Interviewer: What is the target?

Designer: It is the IIA component of an Enterococcus glucose-subfamily phosphotransferase system, possibly just one domain. The site combines loops, short helices and strands, with hydrophobic side chains among acidic ones.

Interviewer: The target sequence is MTELFSVGSGRLVNLSEVEDEVFSQKMLGDGYGLLTDDTKLYSPVSGTVSMVYDTGHALGIQAEDGTEILIHVGIDTVELDRSVFDPKVRPGDKVDQKTVLTVVNWQRIQENGYDATVLVVSLGKQVARLASSEWISQGVPVVKVLP

The starting binder, a nanobody, is EVQLVESGGGLVQAGDSLRLSCTASGRINKYDPIAWFRQAPGKEREFVSVIFPEVGKADYADSVRGRFSISADSAKNTVYLQMNSLKPEDTAVYYCAVLPLSFVSRLRKASVYAHWGQGTQVTVSS

Predicted structure:
């Protein structure tokens, strides 16, 4: 049973509060959002990196049970470049909650007016909330992926 | 590099059905939605339908909802558009397109799609 850990320390955001219809209506699946000042984002799960977008704004991880987890940094942030996103992993790499996935320049995102919410989504799945507070430390369980 | 090829178009009478296919070559990211648009002479491309192939979620323009059905066969890198109860106003060139997951809030806007097929003509006579 897959749990999704927080990728950084910050404020949890429900997906329903995000102003992007695909994420807020859970068209890709359920998960959580995070507003964080942490420049390093860590893996939410133990697994294998399945994909890294060329721009670095998003990547996918296949958990050990086969669940696909999408980590998407901000909304519409594909328009930014590798000076903003510095991925530290490649497809095929094994990761866990102590593994840095990417380094993010938040100032560049905010200067351009983008929504900076980090979105962590389990593809095609629903989740149950595990975290009891709105503030969370990196590496603490946030949600449990439901079958 | 992604290349998309549409097929299945043709001339039919009102009330008929057609099934269009969109086959991708190259790598398609399994998170990326794939859509059908259509363009009638003298008009801009208009949204028809979209699917997220990995999860199977789909959406439709109001003008085709209930008549058209989109589906995906990920093993064949192919998306299908089943068009039933065709009307003369469905006459158009039909295009498939893929959107890299980064413009998902604008799924119905042709301008955000990065890769397009060459199109297949559908003509519906009365």
């Amino acid at each position: 049973m897959t749990e999704l850990f927080s990728v950084g320390s910050g404020r949890l955001v429900n997906l329903s509060e995000v102003e992007d219809e695909v994420f807020s209506q859970k068209m890709l699946g359920d998960g959580y959002g995070l507003l964080t000042d942490d420049t390093k984002l860590y893996s939410p799960v133990s697994g294998t990196v399945s994909m890294v977008y060329d721009t670095g704004h998003a990547l996918g991880i296949q958990a050990e049970d086969g669940t696909e987890i999408l980590i998407h940094v901000g909304i519409d942030t594909v328009e930014l470049d590798r000076s903003v996103f510095d991925p530290k992993v490649r497809p095929g790499d094994k990761v866990d909650q102590k593994t840095v996935l990417t380094v993010v320049n938040w100032q560049r995102i905010q200067e351009n007016g983008y929504d900076a919410t980090v979105l962590v989504v389990s593809l095609g799945k629903q989740v149950a909330r595990l975290a009891s507070s709105e503030w969370i430390s990196q590496g603490v369980p946030v949600v449990k992926v439901l079958p | 590099e992604v290349q998309l090829v549409e097929s299945g178009g043709g001339l039919v009478q009102a009330g008929d059905s057609l099934r269009l296919s969109c086959t991708a070559s190259g790598r398609i990211n399994k998170y990326d939605p794939i859509a059908w648009f259509r363009q009638a002479p003298g008009k801009e491309r208009e949204f028809v339908s979209v699917i997220f192939p990995e999860v199977g979620k789909a959406d439709y323009a109001d003008s085709v909802r209930g008549r058209f059905s989109i589906s995906a066969d990920s093993a064949k890198n192919t998306v299908y558009l089943q068009m039933n109860s065709l009307k003369p106003e469905d006459t158009a060139v039909y295009y498939c397109a893929v959107l890299p997951l980064s413009f998902v809030s604008r799924l119905r806007k042709a301008s955000v799609y990065a890769h397009w097929g060459q199109g297949t003509q559908v003509t519906v006579s009365s």

How should we read the results?

Designer: Structures and outcomes alike are computed, not measured. Numbering is sequential along each chain, not an antibody scheme. Every change is in the binder and is judged against the current lead, initially the starting design.

Interviewer: Take S102T+L107T in CDR3. S102 grazes target H57, D76 and V78, and L107 grazes V22. What happens to affinity?

Designer: Predicted affinity decreases. No reliable binding arrangement emerges, so contacts cannot explain why.

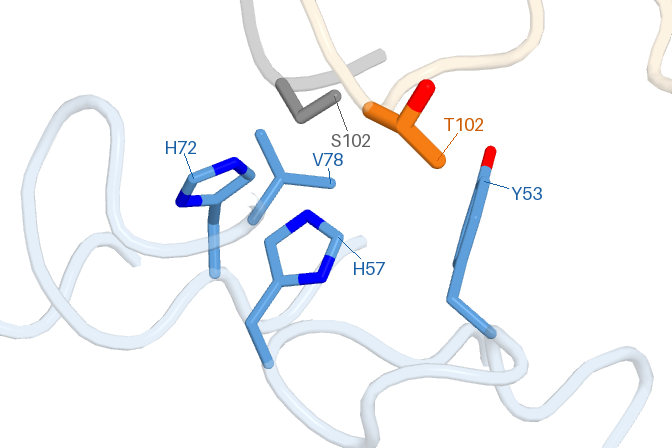
S102T near target Y53, H57, H72 and V78, with the old side chain gray, the new orange and the target blue. In every panel, a dashed line is a polar contact in that particular model; only those that persist from model to model count as bonds in the text.

Interviewer: Next is K57W+L101Y. K57 in CDR2 brushes target K26 and M27, while L101 in CDR3 rests against L28, Y53, L70 and H72. Stickier?

Designer: No, likely far less sticky. The placement is uncertain, though two bulky rings could plausibly crowd the interface.

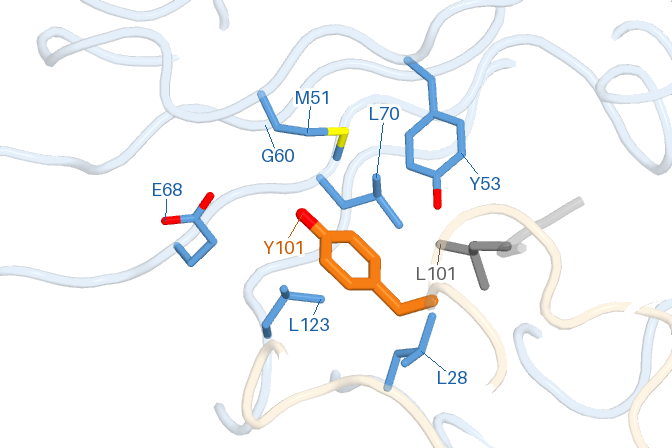
L101Y with target L28, Y53 and L70.

Interviewer: In D32V+L107M, CDR1's D32 hydrogen-bonds to target Y53, and L107 grazes V22. Is binding better?

Designer: It is predicted to be worse, without a dependable pose. Valine's side chain cannot hydrogen-bond, which may contribute.

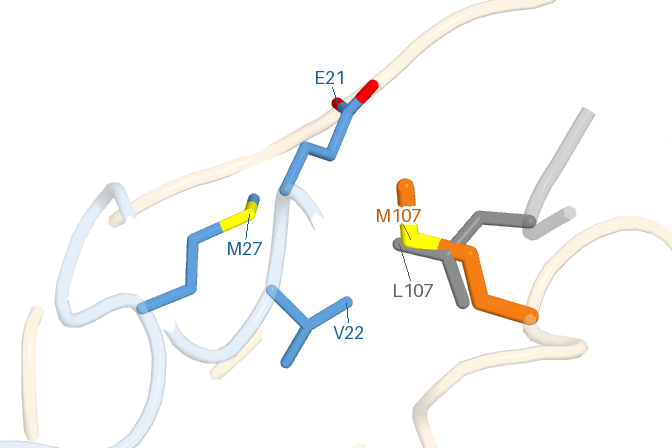
L107M with target E21, V22 and M27.

Interviewer: Evaluate D59N+S105L+L107Y. D59 in CDR2 has no lasting contact, S105 skims target D20 and D76, and L107 skims V22.

Designer: Predicted affinity increases, and this becomes the current lead. The pose shifts. L105 nestles against target D20, V22, F23 and I75. N59 and Y107 hydrogen-bond to target E21 and lean on M27 and V22 respectively, while binder R108 gains a salt bridge to E21. Covering a hydrophobic patch and removing a negative charge near E21 probably both help, but the credit is shared.

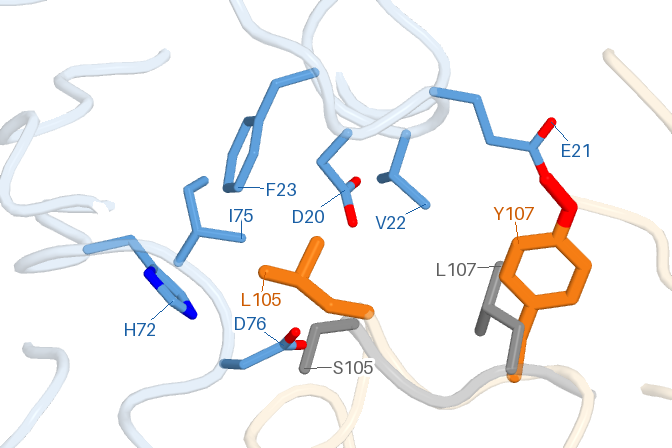
S105L and L107Y with target E21, V22, F23 and I75, the old binder laid onto the new pose.

Interviewer: Is Y31P+L101G+L105F stickier? Y31 in CDR1 lies against target E68 and L123, L101 against L28, and L105 against D20, V22, F23 and I75.

Designer: No, likely much less sticky. P31 meets target M51, L70 and L123, and F105 trades V22 for H72 and D76. G101 makes only glancing contact, so glycine may leave a hollow beside target L28.

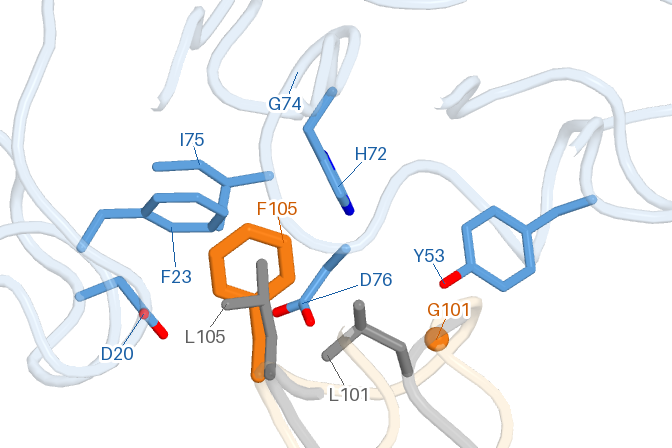
L105F and L101G with target F23, Y53, H72 and I75.

Interviewer: With L101M+F103Y, where L101 touches target L28 and F103 touches V78, is binding better?

Designer: It is predicted to be about unchanged, so the current lead stays. M101 keeps target L28 and adds Y53, and Y103 keeps V78. Both seem to preserve the hydrophobic fit.

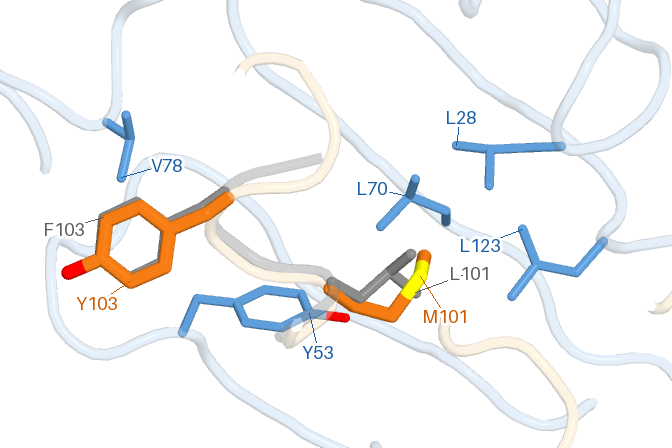
L101M and F103Y with target L28, Y53 and V78.

Interviewer: Evaluate S102K+F103Y+R106K. S102 touches target Y53 and forms a backbone hydrogen bond with H57. F103 touches V78, and R106 pairs with D76 and E79.

Designer: Predicted affinity rises, and all three carry forward. K102 lies along target Y53 and V78 and forms a salt bridge with D54. Y103 stays on V78, and K106 keeps E79 while trading D76 for V78. Lysine's greasy stem and charged tip suit this mixed surface, though no change is isolated.

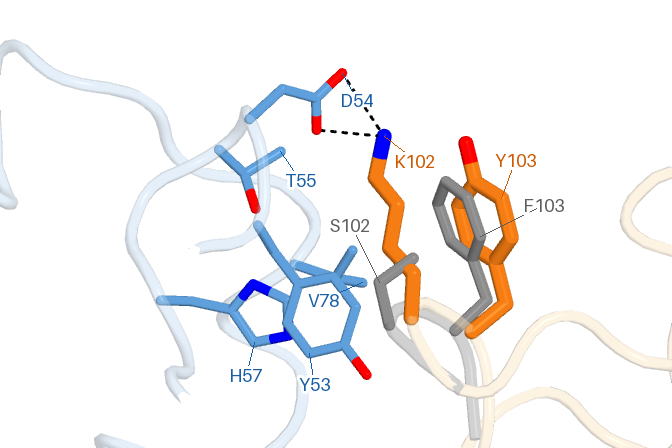
S102K and F103Y with target Y53, D54 and V78.

Interviewer: Is Y31K+F52M+K106R stickier? Y31 touches target E68 and L123, F52 in CDR2 covers V22, M27 and L28, and K106 meets V78 and E79.

Designer: No, likely far less sticky. K31 and R106 gain salt bridges to target E68 and D76, but M52 holds only M27, and binder L101 loses L28. The added charge pairs apparently cannot offset poorer hydrophobic coverage.

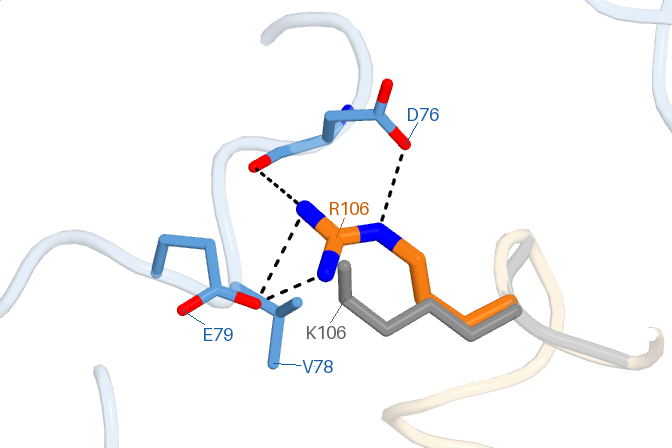
K106R with target D76, V78 and E79.

Interviewer: Y31M+F52W+K102I alters those same contacts at 31 and 52, plus K102, which meets target Y53, V78 and D54. Is binding better?

Designer: It is predicted to be much worse, and the pose is unresolved. Isoleucine cannot pair with target D54 and tryptophan may be too large, but both are conjectures.

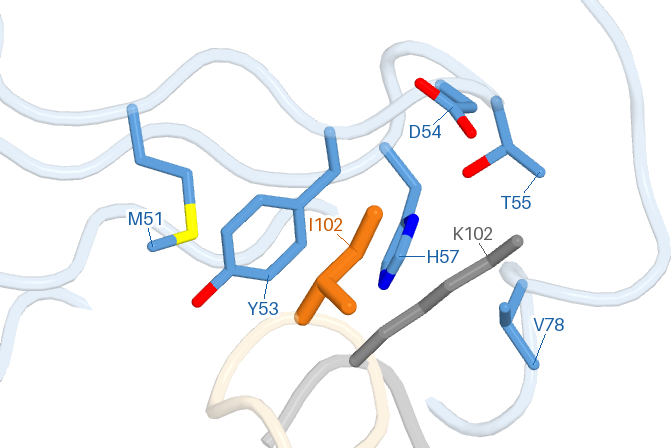
K102I with target Y53, D54 and V78.

Interviewer: Evaluate Y31F+N59R+R108V. Y31 sits on target E68 and L123, N59 hydrogen-bonds to E21 and touches M27, and R108 pairs with E21.

Designer: Predicted affinity falls. F31 keeps the same neighbours, and R59 retains target M27 and forms a salt bridge with E21, but V108 loses contact. Moving the positive charge may not replace what R108 provides.

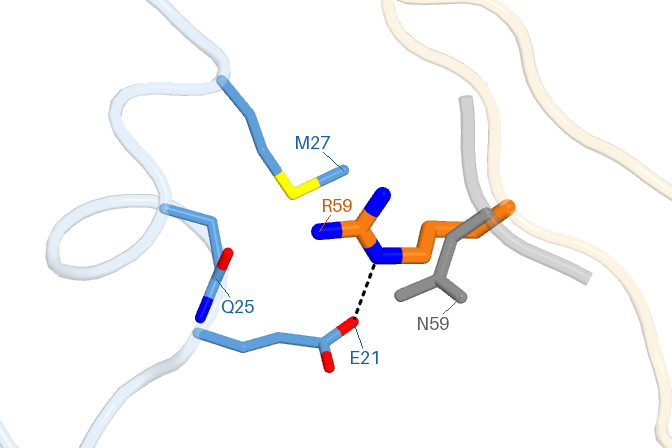
N59R with target E21, Q25 and M27.

Interviewer: What about F52L+K109S? F52 spans target V22, M27 and L28, while K109 in CDR3 has no regular partner. Stickier?

Designer: No, likely far less sticky. L52 misses target V22, and binder L101 slips off L28. S109 makes no lasting contact either, so suspicion falls on losing the ring, which may also brace its neighbours.

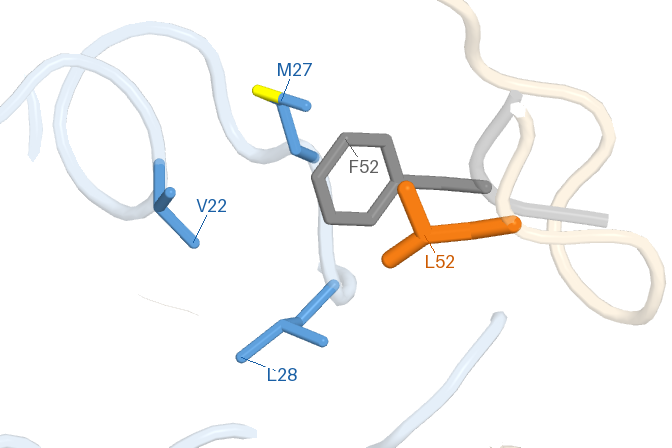
F52L with target V22, M27 and L28.

Interviewer: Consider Y31W+K57D+R108N. Y31 contacts target E68 and L123, K57 touches M27 and hydrogen-bonds to Q25's backbone, and R108 pairs with E21. Is binding better?

Designer: Much worse, the prediction says, with no trustworthy pose. Removing two positive charges and adding a negative one may be costly against an acidic surface.

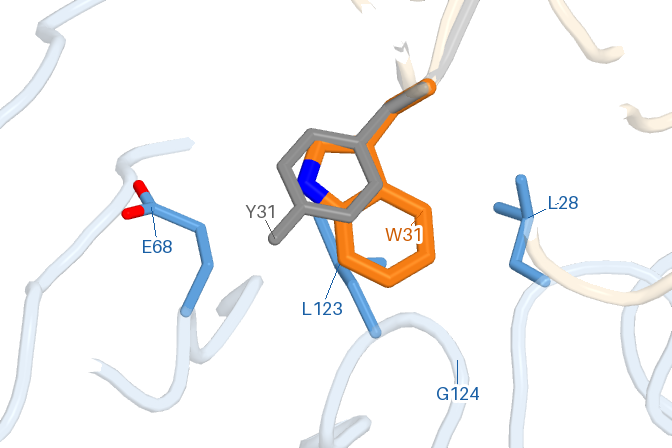
Y31W with target E68 and L123, the variant laid onto the earlier pose.

Interviewer: Evaluate E54I+L101I+R108K. Binder E54 in CDR2 grazes target G124, L101 touches L28, and R108 pairs with E21.

Designer: Predicted affinity drops sharply. I54 reaches target L28 and G124, and I101 meets L28 and Y53, but K108 only brushes E21. The lost salt bridge may matter, although the contacts hardly explain so large a drop.

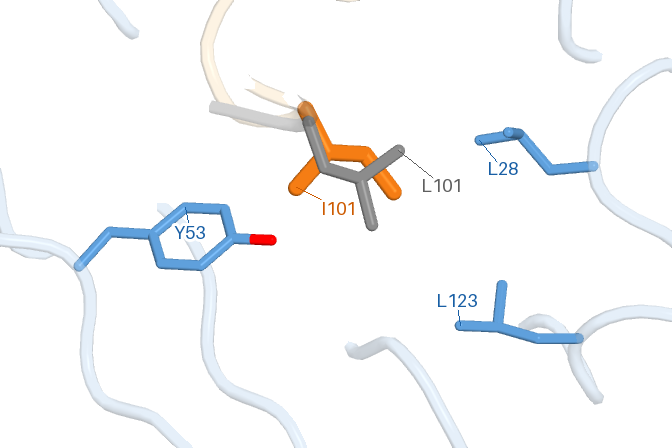
L101I with target L28, Y53 and L123.

Interviewer: Is Y31L+K57N stickier? Y31 rests on target E68 and L123, and K57 engages M27 and Q25's backbone.

Designer: No, likely much less sticky. L31 keeps those neighbours, while N57 keeps target M27 and bonds to K26's backbone instead. Elsewhere, binder F52 loses V22, N59 its bond to E21, and L101 its hold on L28. The cost may lie in this wider rearrangement.

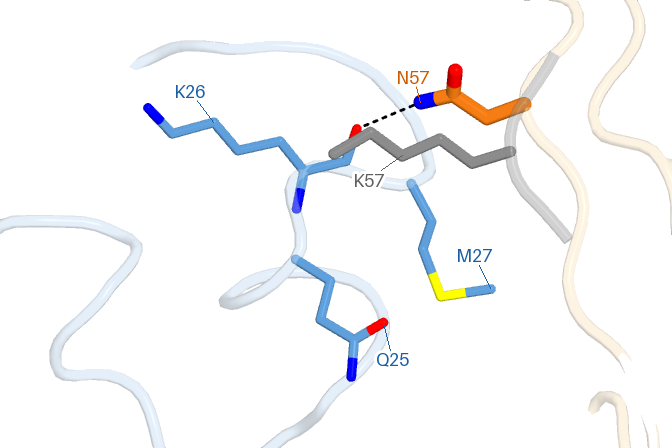
K57N with target Q25, K26 and M27.

Interviewer: Now K106R+Y107R. K106 meets target V78 and E79, and Y107 lies against E21 and V22, hydrogen-bonding to E21. Is binding better?

Designer: It is predicted to be worse. R106 keeps target E79 but not V78. R107 keeps V22 and pairs with D20, while binder R108 loses its bridge to E21. Leaving that glutamate with fewer partners probably hurts.

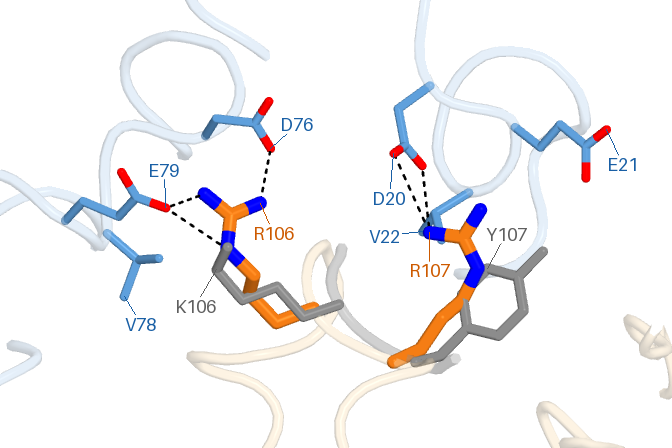
K106R and Y107R with target D20, E21, V22, V78 and E79.

Interviewer: Evaluate P53R+L101M. Binder P53 in CDR2 has no persistent contact, and L101 touches target L28.

Designer: Predicted affinity increases, making this the current lead. M101 still touches target L28, and R53 finds no lasting partner, so the contacts don't explain it. L101M was neutral alongside F103Y earlier, which hints that R53 acts through loop shape or overall charge.

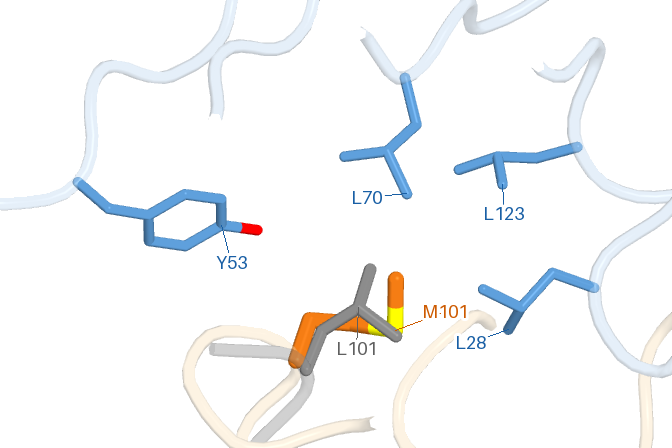
L101M with target L28, Y53, L70 and L123.

Interviewer: Is F52R+Y103H+L105F stickier? F52 covers target V22, M27 and L28, Y103 covers V78, and L105 contacts D20, V22, F23, H72 and I75.

Designer: No, likely far less sticky, and the model cannot place it reliably. Putting a charge on the hydrophobic patch is one plausible cause, and crowding by F105 another.

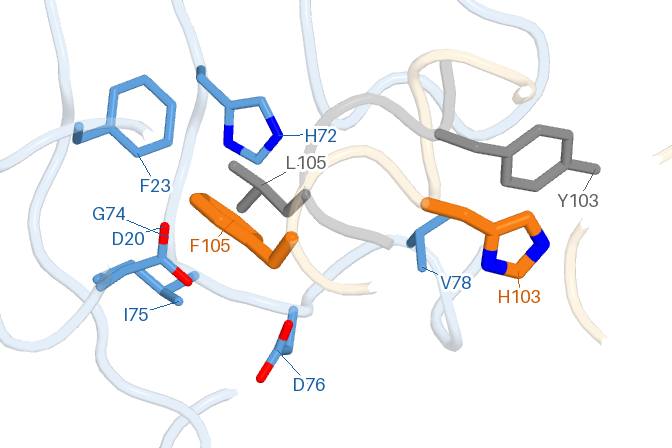
L105F and Y103H with target F23, H72, I75 and V78.

Interviewer: Take Y31D+K57N. Y31 still touches target E68 and L123, and K57 still holds M27 and Q25's backbone. Is binding better?

Designer: It is predicted to be about the same, so the current lead stands. D31 loses contact, and N57 bonds to target M27's backbone. Binder F52 again loses V22 and N59 its E21 bond, so those losses alone cannot explain the drop with Y31L+K57N. Here M101 keeps target L28 and adds Y53, which may compensate.

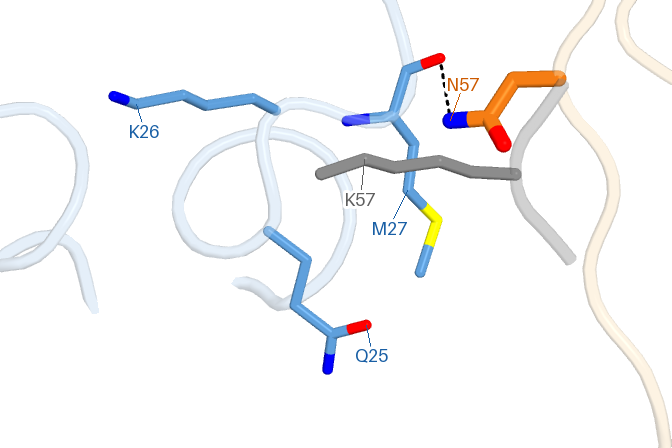
K57N beside target Q25, K26 and M27.

Interviewer: Which design is best overall?

Designer: The one carrying P53R+D59N+L101M+S102K+F103Y+S105L+R106K+L107Y. It is predicted to bind far better than the start, with a confidently modelled interface.

Its sequence is EVQLVESGGGLVQAGDSLRLSCTASGRINKYDPIAWFRQAPGKEREFVSVIFREVGKANYADSVRGRFSISADSAKNTVYLQMNSLKPEDTAVYYCAVLPMKYVLKYRKASVYAHWGQGTQVTVSS

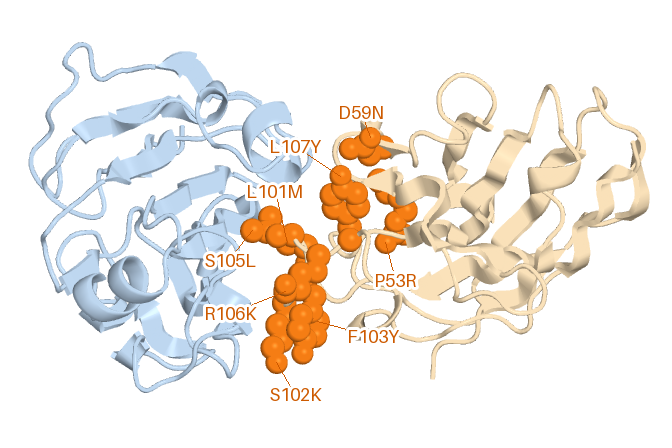
The final complex, with the target pale blue, the binder pale orange and side chains differing from the start as orange spheres.

Interviewer: So what does this target want from a binder?

Designer: The predictions favor hydrophobic coverage bordered by partners for its acids, mostly from CDR2 and CDR3. They favor binder F52 over target V22, M27 and L28, leucine or methionine at 101 against L28, an aromatic ring at 103 on V78, and L105 against V22, F23 and I75. Around these, they favor binder N59, Y107 and R108 at target E21, K102 at D54 and K106 at E79. Binder R53 accompanies an unexplained gain, while Y31 and K57 appear replaceable in some combinations.

They disfavor replacing F52 or R108, placing glycine, isoleucine or tyrosine at 101, enlarging L105 to phenylalanine, and gaining salt bridges at the expense of hydrophobic contact. Since the changes came in groups, each of these preferences remains an inference.